Changing a nanobody against a DUF951 protein

The target is a DUF951 domain-containing protein from a Chloroflexota bacterium: MPHESRKDRRRDLPKDRPKDREVVPFEVGDTVVLRKPHPCGSSEWKVYRIGADIGLLCSGCRRRVMLERPIVQRRMKSRTPVKS

The starting binder is a nanobody, numbered straight along its chain: EVQLVESGGGLVQAGDSLRLSCTASGRTSSIYNVAWFRQAPGKEREFVSVIRWRSGFTDYADSVRGRFSISADSAKNTVYLQMNSLKPEDTAVYYCAVGLSSFLYDEPSPSDYDHWGQGTQVTVSS

Every structure and outcome here is a computer prediction, untested by experiment.

What happens to predicted affinity when Y32W and L104D enter the binder? Y32 in CDR1 grazes target I71, and L104 in CDR3 forms a backbone hydrogen bond with target M66. Predicted affinity falls sharply, and the mutant cannot be placed reliably. A charge may sit poorly beside the greasy M66, but either change could be responsible.

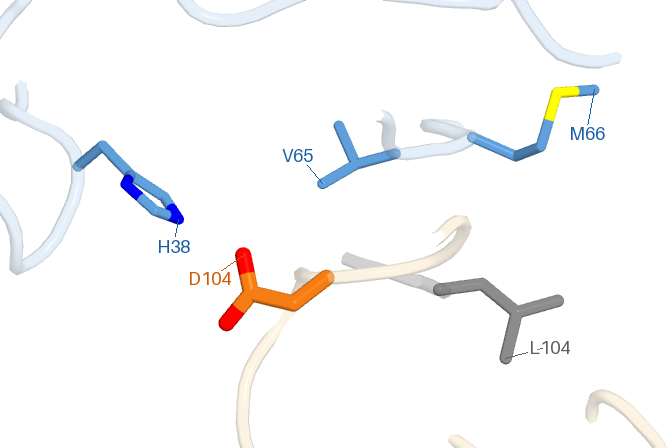
L104D, overlaid on the earlier pose near target H38, V65 and M66, with the old side chain gray, the new one orange and the target blue. The close-ups each come from a single predicted structure, whose polar contacts are dashed; the text goes by what most predictions agree on, which may be fewer bonds.

Which is predicted to bind more strongly, the working design or a mutant with F103Y and D112Q, both in CDR3? F103 rests against target W45, V65 and L67, while D112 forms a salt bridge with target R63. The working design is predicted to be stronger. Y103 keeps those neighbours and adds target H38, but Q112 only brushes R63, and binder E107 and Y105 also lose contacts. The missing charge pair is a plausible cause.

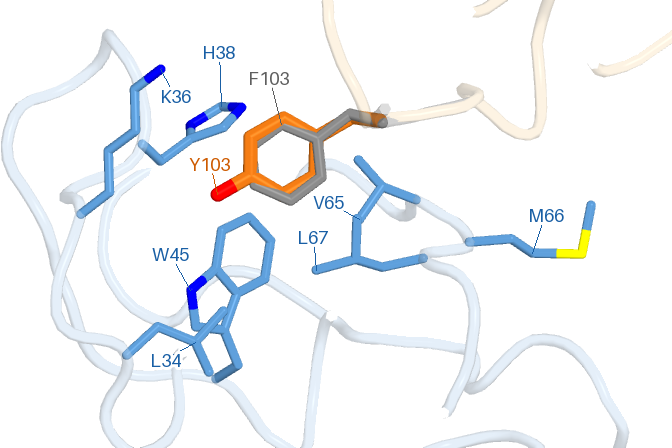
F103Y beside target H38, W45, V65 and L67.

Is modelled binding stronger or weaker with Y105F? This CDR3 tyrosine hydrogen-bonds to target H38 and lies against H38, R63 and V65. Much weaker, by prediction. F105 stays against R63 and V65 but loses H38. Only a hydroxyl has gone, so its hydrogen bond probably matters greatly.

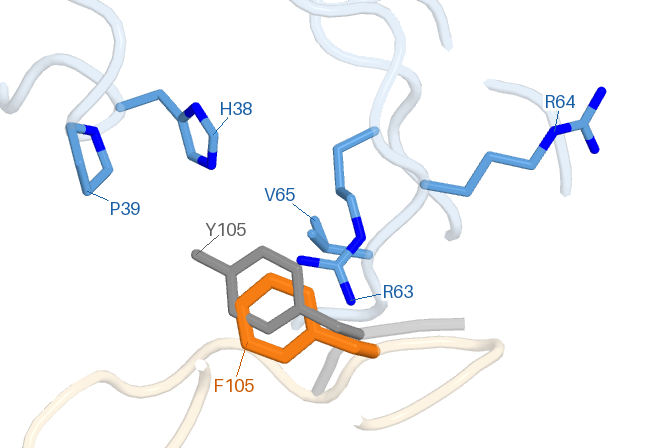
Y105F beside target H38, R63 and V65.

Do E107D and S109Y, both in CDR3, help or harm? The backbone of E107 hydrogen-bonds to target R63, which S109 scarcely reaches. They are predicted to help, and both enter the working design. D107 keeps the backbone bond, and Y109 now lies against R63. Aromatic rings pair well with arginine, though neither change can be credited alone.

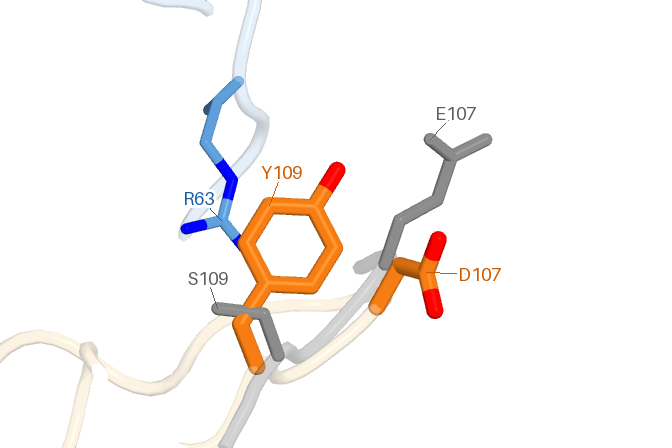
E107D and S109Y beside target R63.

What outcome is expected from Y105F with P108L? Y105 bonds to target H38, and P108 in CDR3 just skims target R63. Binding is expected to be badly impaired. No dependable binding arrangement emerges. Losing the hydroxyl is already costly alone, so the proline's share is unclear.

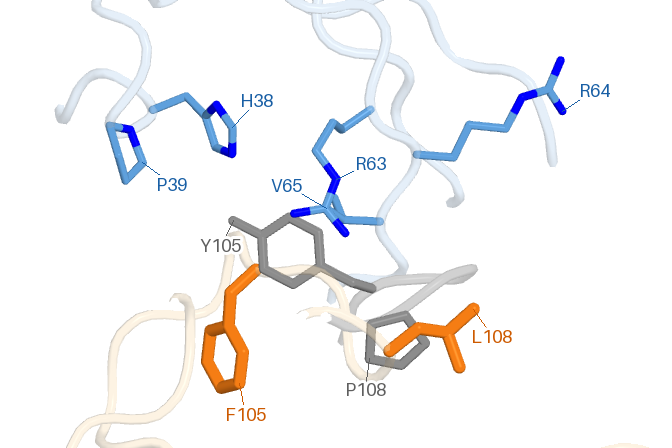
Y105F and P108L, overlaid on the earlier pose near target H38, R63 and V65.

Does D112L, which replaces the acid paired with target R63, hurt predicted binding? Yes, predicted binding suffers heavily. L112 makes no lasting contact, and binder D107 loses its backbone bond to R63. New contacts from binder S55 and F57 do not compensate. The acid may hold R63 in place for the rest of the loop.

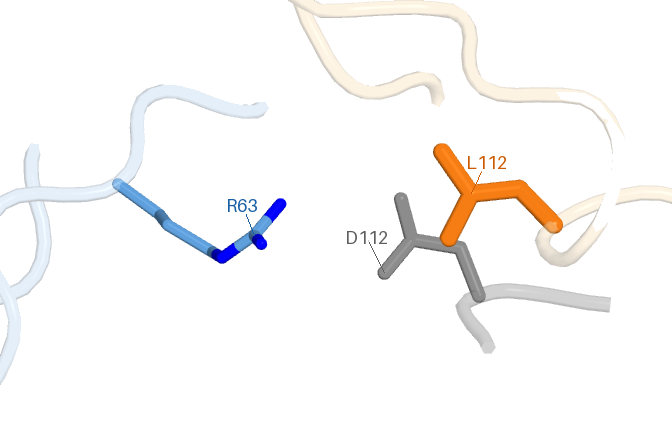
D112L beside target R63.

How does computed affinity respond to L104A with Y105D? L104 bonds to the backbone of target M66, and Y105 touches target H38, R63 and V65. Computed affinity drops steeply, leaving the binder's position uncertain. Shrinking both side chains probably removes too much surface, along with the tyrosine's reach to H38.

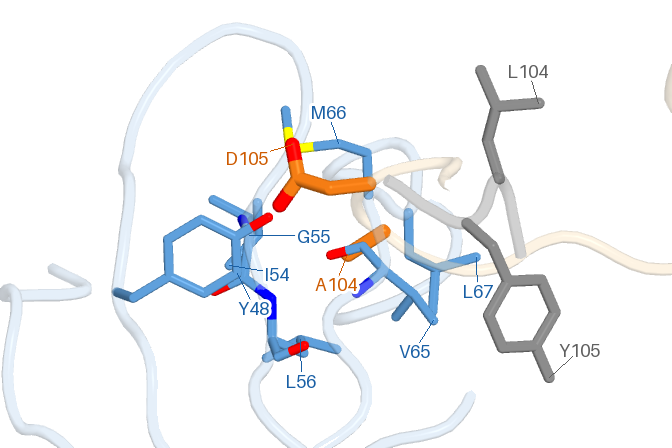
L104A and Y105D, overlaid on the earlier pose near target V65, M66 and L67.

How does D112E, a longer acid at the salt bridge with target R63, rank against the working design? The working design is expected to bind more strongly. E112 keeps the bridge, but binder R52 loses its bridge to target E68 and binder D106 its bond to target Y48, despite gains elsewhere. The extra length may shift the binder, suggesting that reach matters as well as charge.

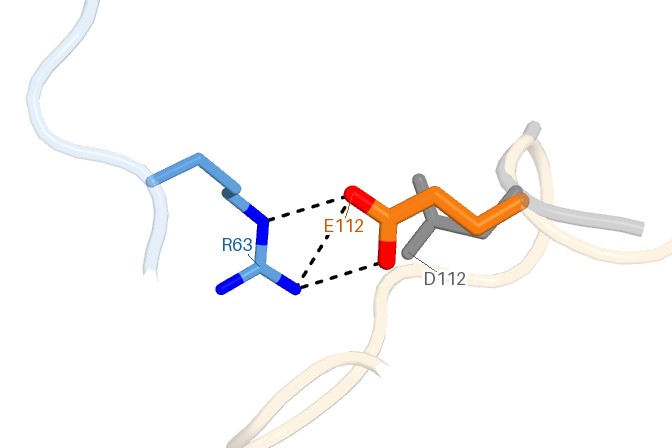
D112E beside target R63.

Stronger or weaker: which word fits the predicted binding of F103L with Y105F? F103 now touches target L34, H38, W45, V65 and L67, and Y105 bonds to H38. Far weaker in the prediction, with no trustworthy placement. The missing hydroxyl could account for this, so the mutant says little about leucine at 103.

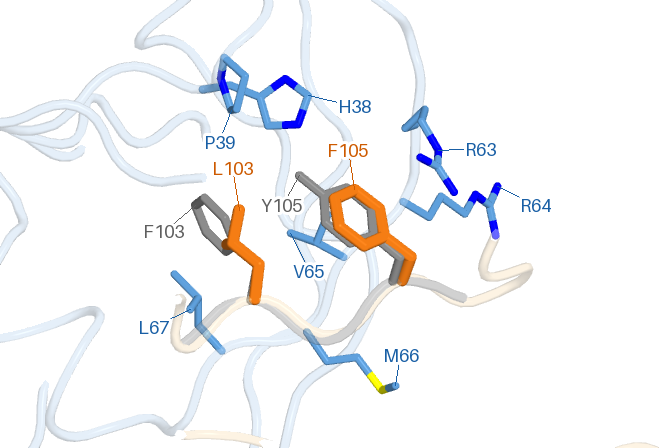
F103L and Y105F near target H38, R63, V65 and L67.

Does P108D help or harm, given that the proline only skims target R63? It is predicted to do serious harm. The mutant finds no convincing fit, even with an acid near that arginine. Contacts do not explain this, but proline restricts the backbone and may shape CDR3.

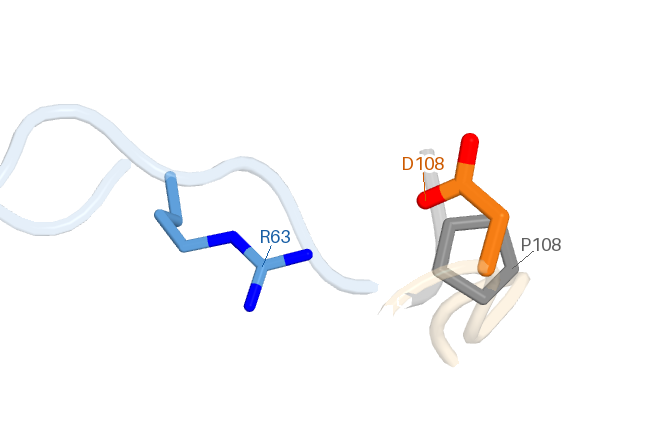
P108D, overlaid on the earlier pose near target R63.

What should we expect from L104Y, at the backbone bond to target M66? Binding is predicted to be severely impaired, and the modelled complex is unreliable. Tyrosine could make the same backbone bond, so the trouble presumably lies in how its side chain fits.

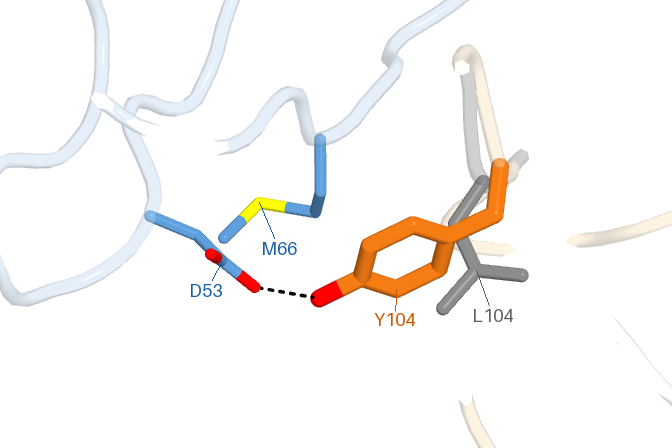
L104Y near target D53 and M66.

Are S102D and F103W expected to hurt binding? S102 in CDR3 hydrogen-bonds to target R75, and F103 covers the patch around target W45, V65 and L67. Yes, predicted binding suffers. D102 forms a salt bridge with R75, W103 reaches target K36, and binder D106 gains a bridge to target R64, yet binder R52 again loses its bridge to target E68. The larger residues may push the binder out of alignment.

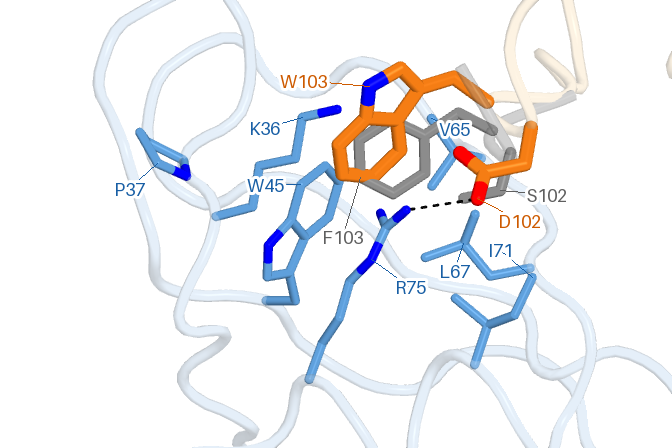
S102D and F103W beside target K36, W45, V65, L67 and R75.

Where does modelled affinity go with R52K and L104M? R52 in CDR2 forms salt bridges with target D53 and E68, and L104 bonds to the backbone of target M66. Predicted affinity falls a long way. K52 and M104 preserve those interactions, while binder F103 loses target L34 and binder Y32 gains a bond to E68. Such small differences do not explain the drop, and neither change can be singled out.

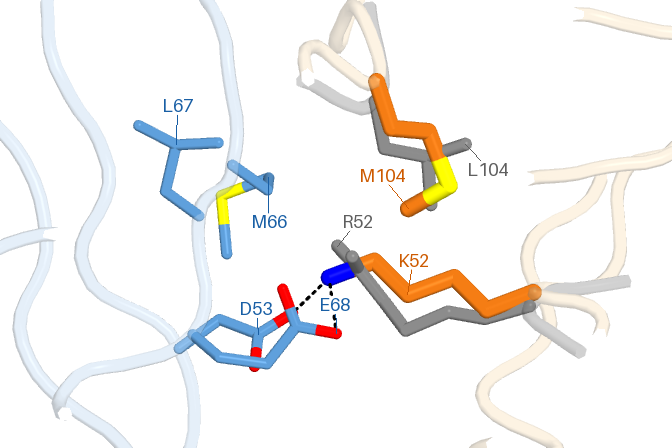
R52K and L104M beside target D53, M66 and E68.

Which is expected to be the stronger binder, the D106G mutant or the working design? D106 in CDR3 hydrogen-bonds to target Y48, leans on target R64 and bonds to its backbone. The prediction favors the working design. G106 keeps only the backbone bond, and the bridge from binder R52 to target E68 disappears. The aspartate side chain probably helps hold the loop in position.

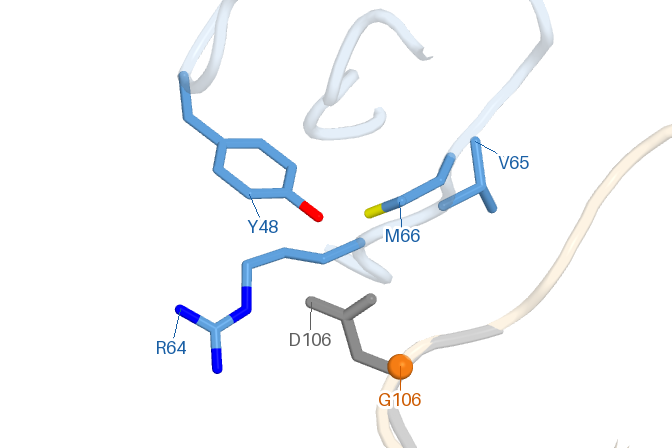
D106G beside target Y48 and R64.

Is computed binding stronger or weaker with F103L alone, replacing the ring against target L34, H38, W45, V65 and L67? Stronger, as modelled, and L103 joins the working design. Leucine touches only V65 and L67 here, while binder F57 now meets target M66. A smaller greasy side chain may let the surfaces settle together more comfortably.

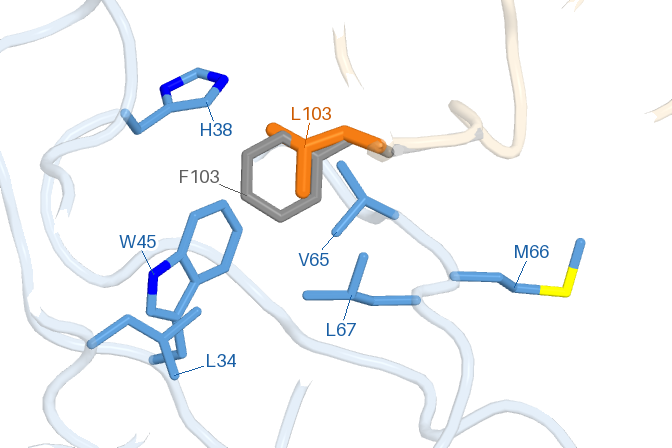
F103L beside target L34, H38, W45, V65 and L67.

Does S102G, which removes the serine bonded to target R75, help or harm? It helps in the prediction and is carried forward. G102 lightly brushes target M66 and L67, and binder F57 leaves M66. The backbone of binder S101 now bonds to R75, and binder Y32 settles against target I71. Glycine's small size and flexibility may allow this closer approach to the target's helix.

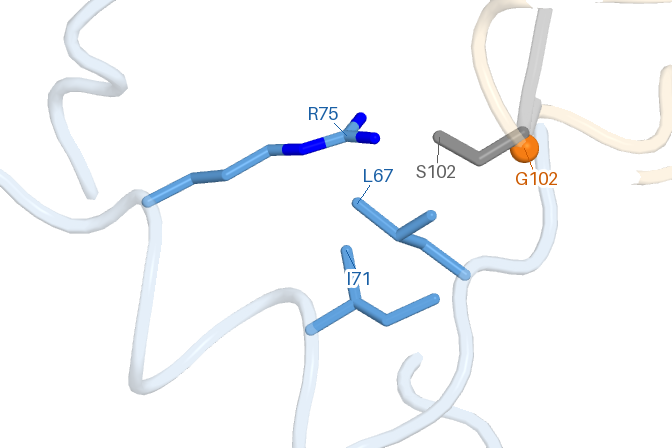
S102G beside target L67, I71 and R75.

What is the expected result of S101H with Y105F? S101 in CDR3 bonds to target R75 through its backbone, and Y105 to target H38 through its hydroxyl. Binding is expected to be greatly impaired. H101 keeps its bond and F105 still touches H38, but the hydroxyl's bond is gone, as is that from binder D106 to target Y48. This fits the earlier Y105F results, though H101 may contribute.

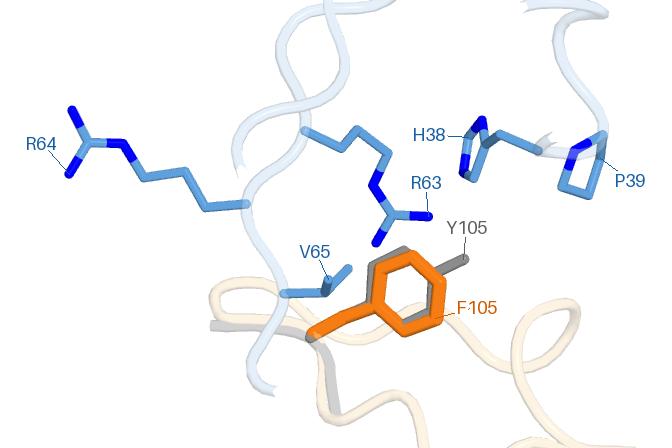
Y105F beside target H38, R63 and V65.

Does Y109E, replacing the ring against target R63, hurt modelled binding? No, it is predicted to be essentially neutral, and the working design keeps Y109. E109 still lies against R63 and adds a salt bridge. With binder D112 already paired to that arginine, another acid may offer little more than the ring does.

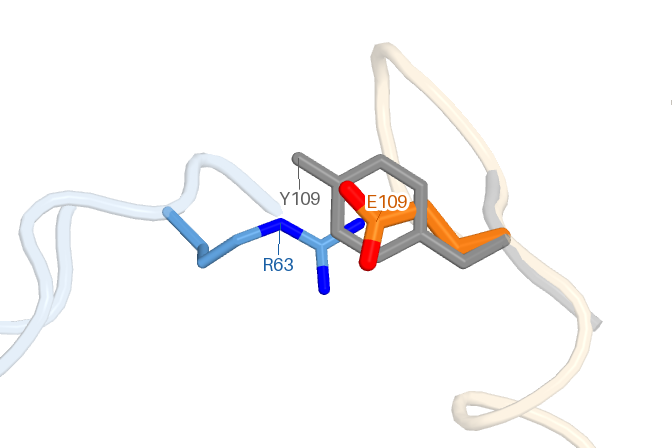
Y109E beside target R63.

The best design overall carries S102G, F103L, E107D and S109Y. It is predicted to bind far better than the starting nanobody, with a confidently modelled interface.

Its sequence is: EVQLVESGGGLVQAGDSLRLSCTASGRTSSIYNVAWFRQAPGKEREFVSVIRWRSGFTDYADSVRGRFSISADSAKNTVYLQMNSLKPEDTAVYYCAVGLSGLLYDDPYPSDYDHWGQGTQVTVSS

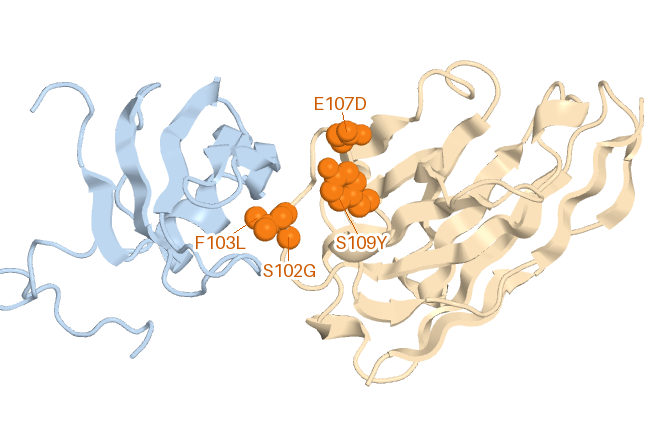
The final complex, with the target pale blue, the binder pale orange and the side chains that differ from the start as orange spheres.

The predictions favor a CDR3 that runs along the target strand from R63 to L67, with backbone bonds from binder L104 to target M66 and binder D106 to target R64. They favor tyrosine at binder 105 for target H38, aspartate at 106 for target Y48, and aspartate at 112 for target R63. Beside that arginine, binder D107 supplies a backbone bond, and position 109 accepts tyrosine or glutamate. Leucine at binder 103 suits the greasy patch of target W45, V65 and L67, and glycine at 102 appears to let binder S101 and Y32 engage target R75 and I71. Binder R52 pairs with target D53 and E68, and several mutants predicted to be weaker lose the E68 bridge.

The predictions argue against removing the hydroxyl of binder Y105, lengthening or neutralizing D112, or stripping the side chain from D106. Every mutant that replaces binder L104 or P108 also fares badly, although most carry a second change. Extra contacts and salt bridges do not by themselves improve predicted binding, so a change is best judged by how the whole interface responds.